# Side-chain replacements in an antibody Fv modelled against acyl carrier protein

A valine stands exposed on one helix of acyl carrier protein, a greasy spot with leucines, glutamates and lysines for neighbours. The starting antibody Fv is modelled over this valine, and a script alters it step by step, each time from the best design so far, the current lead. All structures and binding effects described here are computed rather than measured, and may be mistaken.

Target sequence: MSGQLAELNLEELREVVAKVLDIEAEELTDDADFVDDLEVDSLMALEVVVVLEKKYGVKIPESELKEFTCLSRAYELLQAKVQAR

Starting Fv: VH: DVQLQESGPSLVKPSQTLSLTCSVTGDTDDNDMWSWIRKFPGNRLEYMGYVWYYEDTDYNPSLKSRISITRDTSKNQYYLDLNSVTTEDTATYYCANPLNGYWGQGTLVTVSA VL: DIVLTQSPATLSVTPGNSVSLSCRASQSVDLLLHWYQQKSHESPRLLIKFALALLSGIPSRFSGSGSGTDFTLSINSVETEDFGMYFCQQLLGLPDTFGGGTKLEIK

The two are predicted to dock like this:
Amino acid sequence: MSGQLAELNLEELREVVAKVLDIEAEELTDDADFVDDLEVDSLMALEVVVVLEKKYGVKIPESELKEFTCLSRAYELLQAKVQAR
Amino acid sequence: DVQLQESGPSLVKPSQTLSLTCSVTGDTDDNDMWSWIRKFPGNRLEYMGYVWYYEDTDYNPSLKSRISITRDTSKNQYYLDLNSVTTEDTATYYCANPLNGYWGQGTLVTVSA
Amino acid sequence: DIVLTQSPATLSVTPGNSVSLSCRASQSVDLLLHWYQQKSHESPRLLIKFALALLSGIPSRFSGSGSGTDFTLSINSVETEDFGMYFCQQLLGLPDTFGGGTKLEIK
């Protein structure tokens, strides 16, 4: 089962998300707001969703994107999904 | 601009391993996801899998026992190995990054005795 | 696997007229759907990402609409360079899948 062997690691998640957003990992702080602080728009969010779904073997419905406000919140939500699969 | 070029044999015998290379040149982005996709005679496209940062992979379950996708980031090269091929693996093979719309030119591989 | 059904299979049109191409998914893929054009002996070219977003460099006569299971690619005032195959791809995964294509040809 591809992607399911990857452990959810916060620093790895930071690097992956920062690469998709085309920003430095140092700019993607735990509590920086994706919309207000990092200017993530809906297209960028969908790119992140596709990458995360493939990497971790989970589904992130569009209705849940509102909950992904920052890296630490994304980590919590994604960790819950990995554990529930 | 980014350029993708597939390379490898155009003819492979049944039961052998099909090995292809994707060479990426130009102004590449570190967030790139590199996939292999094939187009069968009759225009059917099939997603084969991808490799991403830290060697993470995802494979089409229909190919899972036969496929390996790897990379060498120092050369900007991405590799497809497909084991135990049959004539049904005859197709045009593409490397692609579908998130940003870059596809290679494709290479036709014929599997024939 | 998520099946994408494209219709019509072939669409004949006189240049200058407008057309709509359909892609229907067997289950919701939200907005995770791409549209491609592929001309003879060329690689696929991404036109619309995530159902709605026109890629830079693609003419504004192309547009995408829809979400969930029903998606449309529209071409206003078809030009001669627009003839070829059009494919949709869903990126929800498990695995990604493509539609069977619509051939756009001159009438």

Numbering runs sequentially along each chain and follows no antibody scheme. Binder residues are marked heavy-chain or light-chain.

The valine is target V50. At the outset it is surrounded by heavy-chain L99 and light-chain L32, F50 and L91. Around this nonpolar centre, light-chain K49 pairs with target E47, light-chain D96 with target K54, and heavy-chain D56 with target K55.

## Step 1: heavy-chain M33W/Y50E and light-chain D30H

Judged against the starting design, this set of replacements confers greatly diminished predicted binding. In the lead, heavy-chain M33 lies against target V51 and K54, heavy-chain Y50 hydrogen-bonds to the backbone of target K54 and K55, and light-chain D30 to that of target E62. The variant has no reliable placement on the target. Tryptophan may be too bulky and glutamate a poor substitute for the tyrosine ring, but the effects cannot be separated.

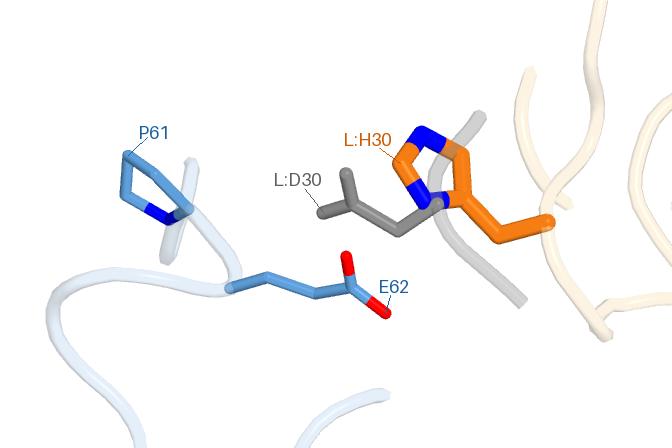
Light-chain D30H beside target P61 and E62, with the old side chain in gray, the new one in orange and target residues in blue. Throughout, dashed lines are the polar contacts of just the one model drawn; some don't hold up in repeat predictions, and the text doesn't count them.

## Step 2: heavy-chain D29Y/D30E and light-chain D96Y

The binder is altered by these replacements, and its modelled grip is thereby greatly loosened, leaving no dependable complex. Of the original residues, heavy-chain D29 sits near the like charge of target D22, and heavy-chain D30 makes no lasting contact. Light-chain D96, in CDR-L3, forms a salt bridge with target K54 that tyrosine cannot reproduce, which makes its replacement the likeliest cause, though an unproven one.

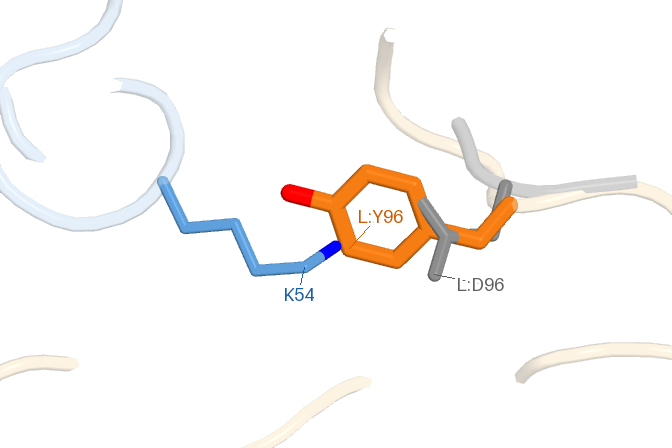
Light-chain D96Y near target K54, with the variant superimposed on the earlier design's pose.

## Step 3: light-chain F50Y/L91W

One would expect this variant, compared with the current lead, to bind the target more weakly. Light-chain F50, in CDR-L2, spans target L43, L46, E47 and V50, whereas the tyrosine here retains only L43 and E47. Light-chain W91 keeps the leucine's contact with target V50, extends to V51 and K54, and makes a backbone hydrogen bond to K54. Meanwhile heavy-chain L99 leaves target V50 and light-chain D30 leaves target E62. The larger rings seem to gain local contact by displacing their neighbours.

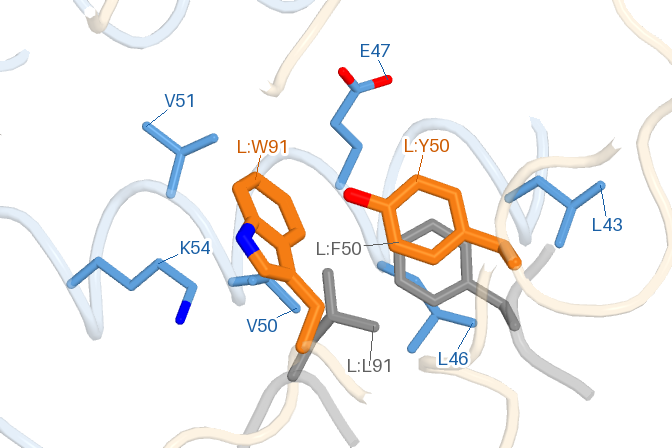
Light-chain F50Y/L91W with target L43, L46, E47, V50, V51 and K54.

## Step 4: heavy-chain Y59W and light-chain F50I/L91R

The predicted outcome, with the current lead as the point of comparison, is a large loss. Heavy-chain Y59 has no regular contact to give up, but both light-chain residues normally cover target V50. Isoleucine lacks the breadth of phenylalanine, and arginine brings a charge to a nonpolar surface. Either could account for the variant's failure to settle into a credible pose.

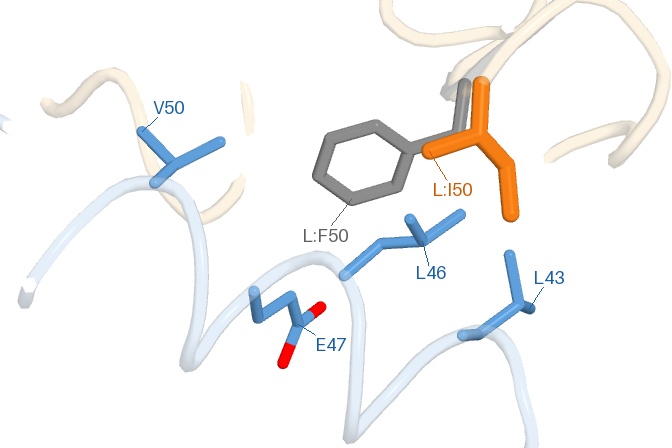
Light-chain F50I against target L43, L46, E47 and V50, with the variant overlaid on the earlier pose.

## Step 5: heavy-chain W52Q/L99N and light-chain L32I

This mutant should bind the target far less avidly than the current lead, and its placement is uncertain. In the lead, heavy-chain W52 rests against target V51 and K55, heavy-chain L99 against V50, and light-chain L32 against L46 and V50. The amides probably cover these surfaces poorly, while isoleucine, though still nonpolar, branches closer to the backbone than leucine and has a different reach.

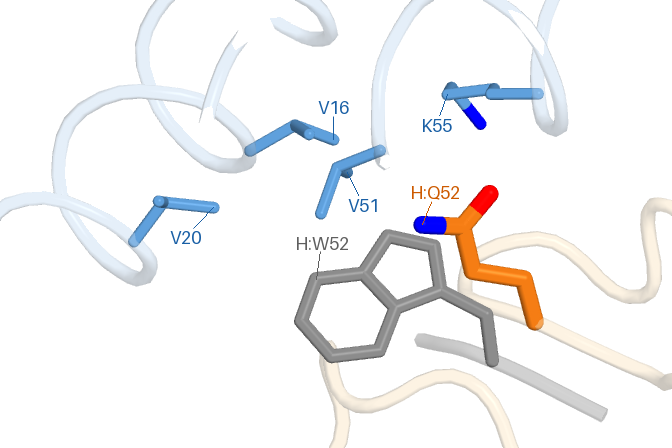
Heavy-chain W52Q among target V16, V20, V51 and K55.

## Step 6: light-chain K49S/F50G/L91F

Relative to the current lead, these replacements confer sharply diminished binding in the model. Serine cannot maintain the salt bridge from the framework residue light-chain K49 to target E47. Glycine removes the ring that covers target L43, L46 and V50, and phenylalanine adds bulk where light-chain L91 meets target V50. No trustworthy pose emerges to show which change matters most.

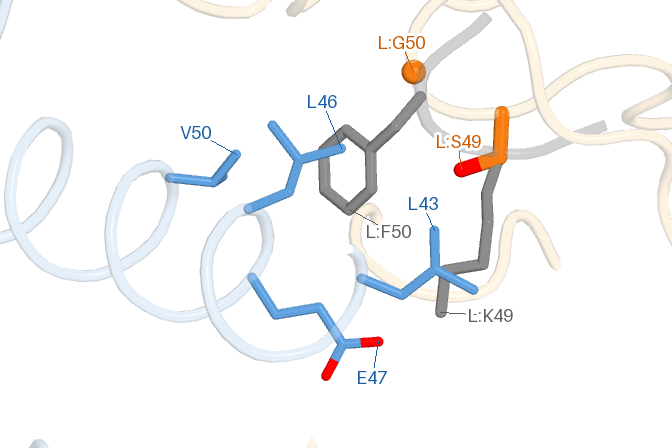
Light-chain K49S/F50G facing target L43, L46, E47 and V50.

## Step 7: heavy-chain T57S and light-chain L92N

With these replacements, the binder's predicted grip is tightened. Heavy-chain position 57 makes no consistent contact as either threonine or serine. In CDR-L3, light-chain L92 merely leans on target K59, whereas asparagine hydrogen-bonds to it. A polar side chain plausibly suits this charged edge of the site, although the pair is not tested separately. Heavy-chain M33 loses contact with target V51. The variant becomes the current lead, carrying both replacements forward.

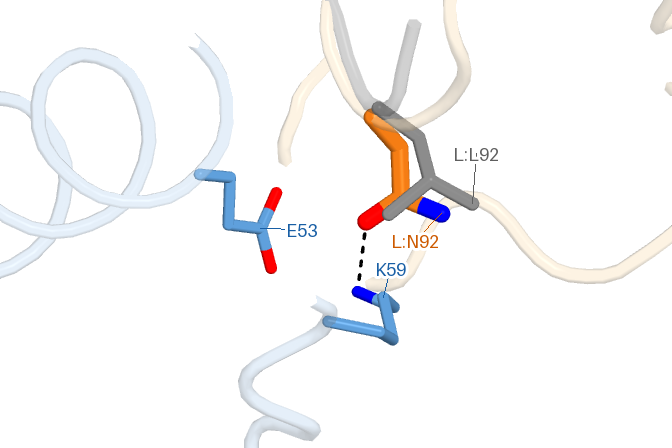
Light-chain L92N beside target E53 and K59.

## Step 8: heavy-chain Y54H and light-chain D30N/N92G

One would expect this variant to bind about as tightly as the current lead. Heavy-chain Y54 hydrogen-bonds to target E15 and touches V16, but histidine only grazes E15. Light-chain N30 gives up the aspartate's hydrogen bond to the target E62 backbone, while also removing the like-charge clash with that glutamate. Light-chain G92 still bonds to target K59, through backbone, and heavy-chain M33 regains target V51. Small gains and losses may cancel, and the lead is unchanged.

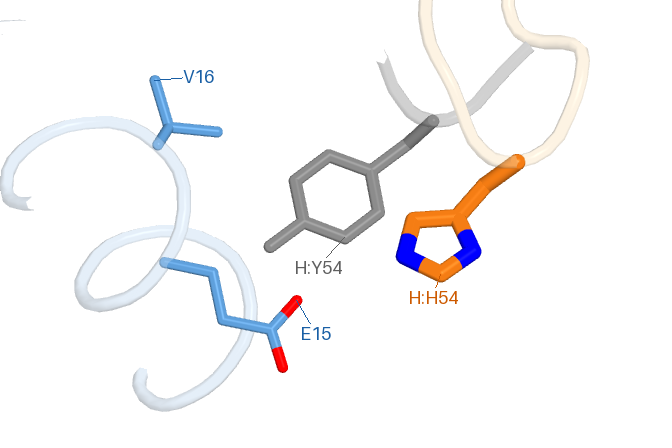
Heavy-chain Y54H near target E15 and V16.

## Step 9: heavy-chain D56M/L99T and light-chain F50Y

Set against the current lead, the computed outcome is a loss. Heavy-chain M56 escapes the like charge of target E12 and touches A6, but forfeits the salt bridge to K55. Heavy-chain T99, in CDR-H3, no longer covers target V50 and only brushes E47. Heavy-chain D29 gains a salt bridge with target K19, while heavy-chain D32 and Y53 lose that lysine and heavy-chain Y54 stops lying against target E15.

Light-chain Y50 here preserves the phenylalanine's contacts, so tyrosine need not lose them as it does in step 3. The heavy-chain replacements are therefore the more natural suspects.

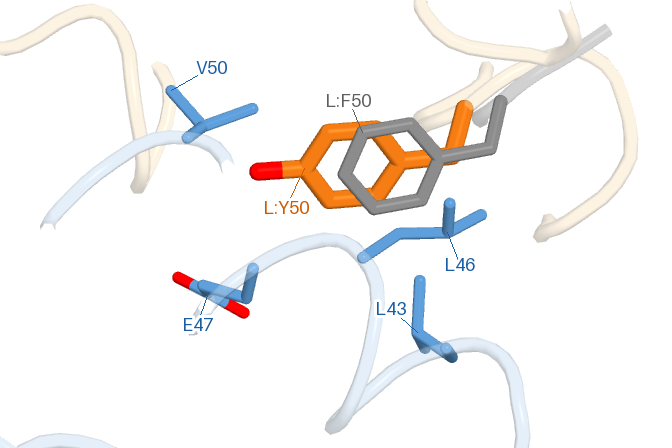
Light-chain F50Y over target L43, L46, E47 and V50.

## Step 10: heavy-chain Y53W and light-chain K49N

This mutant is predicted to bind less avidly than the current lead. Heavy-chain W53 keeps the tyrosine's contact with target K19 and adds V16, although heavy-chain Y54 no longer rests on target E15. Light-chain N49, short and neutral, loses the salt bridge to target E47 and scarcely reaches L43. The extra aromatic surface apparently does not repay the lost charge pair.

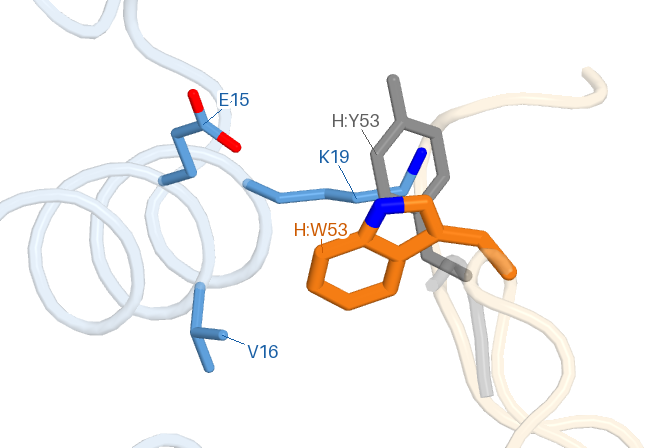
Heavy-chain Y53W with target E15, V16 and K19.

## Step 11: light-chain L32F/F50V/L91K

Judged against the current lead, this combination confers much weaker predicted binding, and the complex cannot be placed with assurance. All of the original side chains touch target V50. The replacements enlarge one, shrink another and put a charge on the third, which probably spoils both the shape and the chemistry of the pocket around the valine.

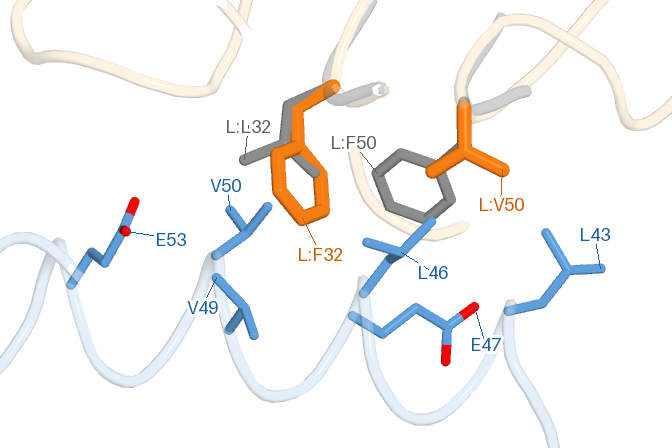
Light-chain L32F/F50V near target L43, L46, E47, V49, V50 and E53, with the variant superimposed on the earlier pose.

## Step 12: light-chain N92H

The binder is altered by N92H alone, and its computed grip is thereby greatly tightened. The asparagine hydrogen-bonds to target K59. Histidine instead lies against that lysine and hydrogen-bonds to target E53. Its flat, polar ring appears to combine the surface contact of the original leucine with a hydrogen bond to an acidic partner. Heavy-chain M33 recovers target V51, and heavy-chain Y54 parts from target E15, suggesting that this outlying contact is dispensable. The variant becomes the current lead.

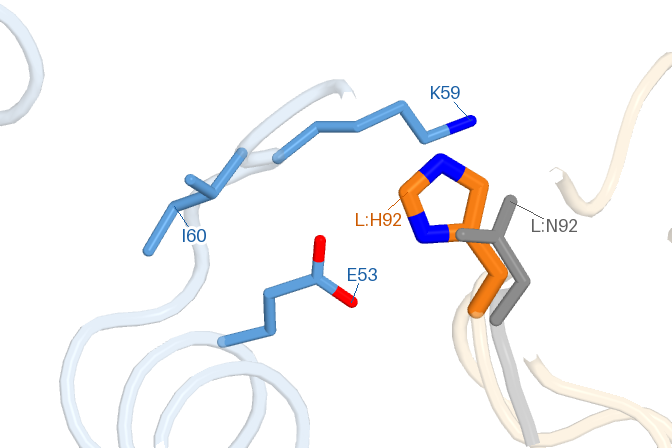
Light-chain N92H with target E53, K59 and I60.

## Step 13: light-chain L32V

One would expect the L32V variant to bind far more weakly than the current lead. This CDR-L1 leucine bridges target L46 and V50, whereas valine, one carbon shorter, reaches only V50. Other contacts go too: heavy-chain D56 loses its salt bridge to target K55, light-chain H92 its hydrogen bond to E53, and light-chain K49 its close packing with E47. Since nothing else is replaced, the leucine's length seems to help seat the whole interface.

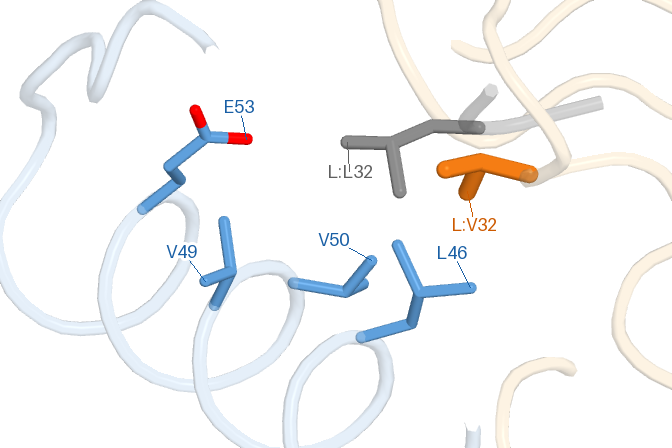
Light-chain L32V facing target L46, V49, V50 and E53.

## Step 14: heavy-chain L99N and light-chain L32Q

The modelled outcome, compared with the current lead, is a large loss. Heavy-chain N99 leaves target V50 and finds no stable partner. Light-chain Q32 keeps target V50 and adds a hydrogen bond to E53, but, like valine, misses L46. Light-chain K49 also stops lying against target L43 and E47. A new hydrogen bond seems poor compensation for uncovering the nonpolar centre.

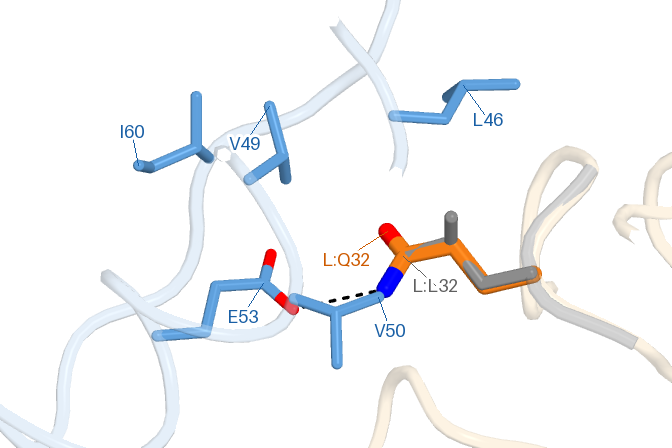
Light-chain L32Q among target L46, V49, V50, E53 and I60.

## Step 15: heavy-chain M33L/W52F/Y54D

This mutant should bind the target more avidly than the current lead. Heavy-chain L33 keeps target K54 but gives up V51. Heavy-chain F52 retains the tryptophan's contacts with target V51 and K55, exchanging V16 for K54. Heavy-chain Y54 has had no steady partner since step 12, and aspartate here forms a salt bridge with target K55, despite the like charge of nearby E12. The added charge pair and the refitted nonpolar side chains may both contribute. All are carried into the new lead.

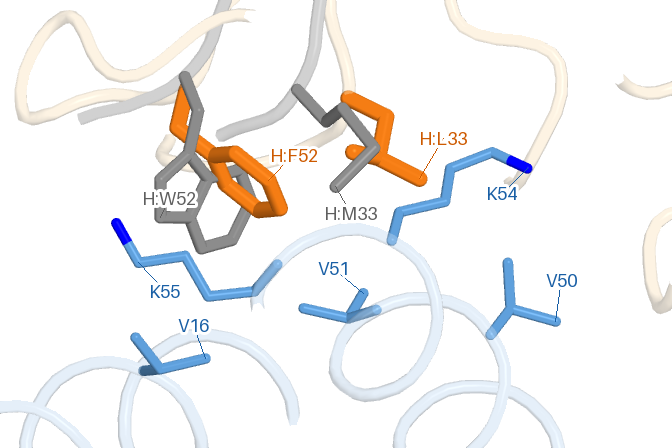
Heavy-chain M33L/W52F with target V16, V50, V51, K54 and K55.

## Step 16: heavy-chain D29K

Judged against the current lead, D29K confers essentially no change in predicted binding. The CDR-H1 aspartate makes only glancing contact with target K19, and the lysine only glancing contact with target D22. The position seems too peripheral for its charge to matter, and the lead keeps aspartate.

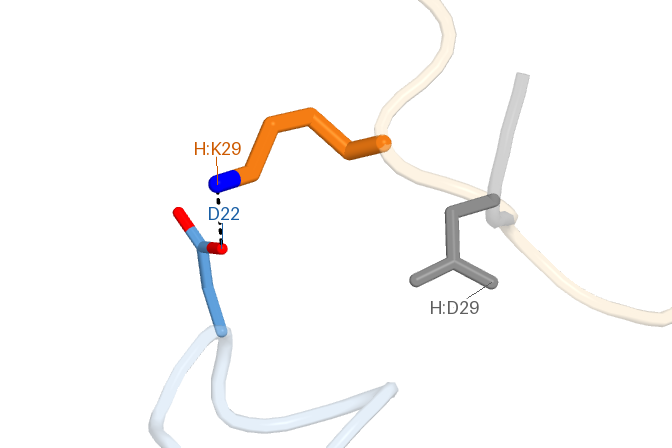
Heavy-chain D29K near target D22, with the earlier binder overlaid on the new pose.

## The resulting design and what the target favors

The best design overall is that of step 15, which differs from the start by heavy-chain M33L/W52F/Y54D/T57S and light-chain L92H. It is predicted to bind far better than the starting Fv, with a confidently modelled interface.

Final Fv: VH: DVQLQESGPSLVKPSQTLSLTCSVTGDTDDNDLWSWIRKFPGNRLEYMGYVFYDEDSDYNPSLKSRISITRDTSKNQYYLDLNSVTTEDTATYYCANPLNGYWGQGTLVTVSA VL: DIVLTQSPATLSVTPGNSVSLSCRASQSVDLLLHWYQQKSHESPRLLIKFALALLSGIPSRFSGSGSGTDFTLSINSVETEDFGMYFCQQLHGLPDTFGGGTKLEIK

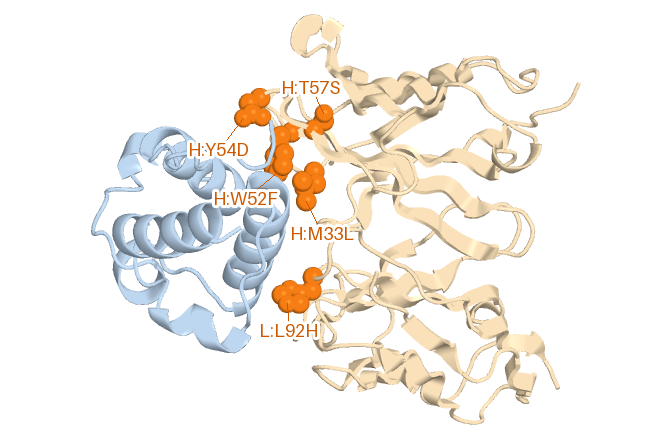
The final complex, with the target in pale blue, the binder in pale orange and side chains that differ from the start as orange spheres.

The predictions favor a closely fitted nonpolar cover for target L43, L46 and V50: leucine at light-chain 32 and 91 and heavy-chain 99, with phenylalanine at light-chain 50. The evidence is firmest for light-chain L32, as the others change only in combination. Beside this centre, heavy-chain L33 and F52 suit the surface formed by target V51 and the lysine stems of K54 and K55, and heavy-chain Y50 bonds to the backbone of K54.

Around the rim, the models favor complementary polar groups: lysine at light-chain 49 for target E47, aspartate at light-chain 96 for K54, and aspartates at heavy-chain 54 and 56 for K55. Histidine at light-chain 92, engaging target E53 and K59, gives the clearest predicted gain from a single replacement.

By the same predictions, a designer should avoid shortening, crowding or adding polarity to the side chains around target V50, and should not trade the rim's salt bridges for extra bulk. Contacts toward target E15 and D22 appear to offer little.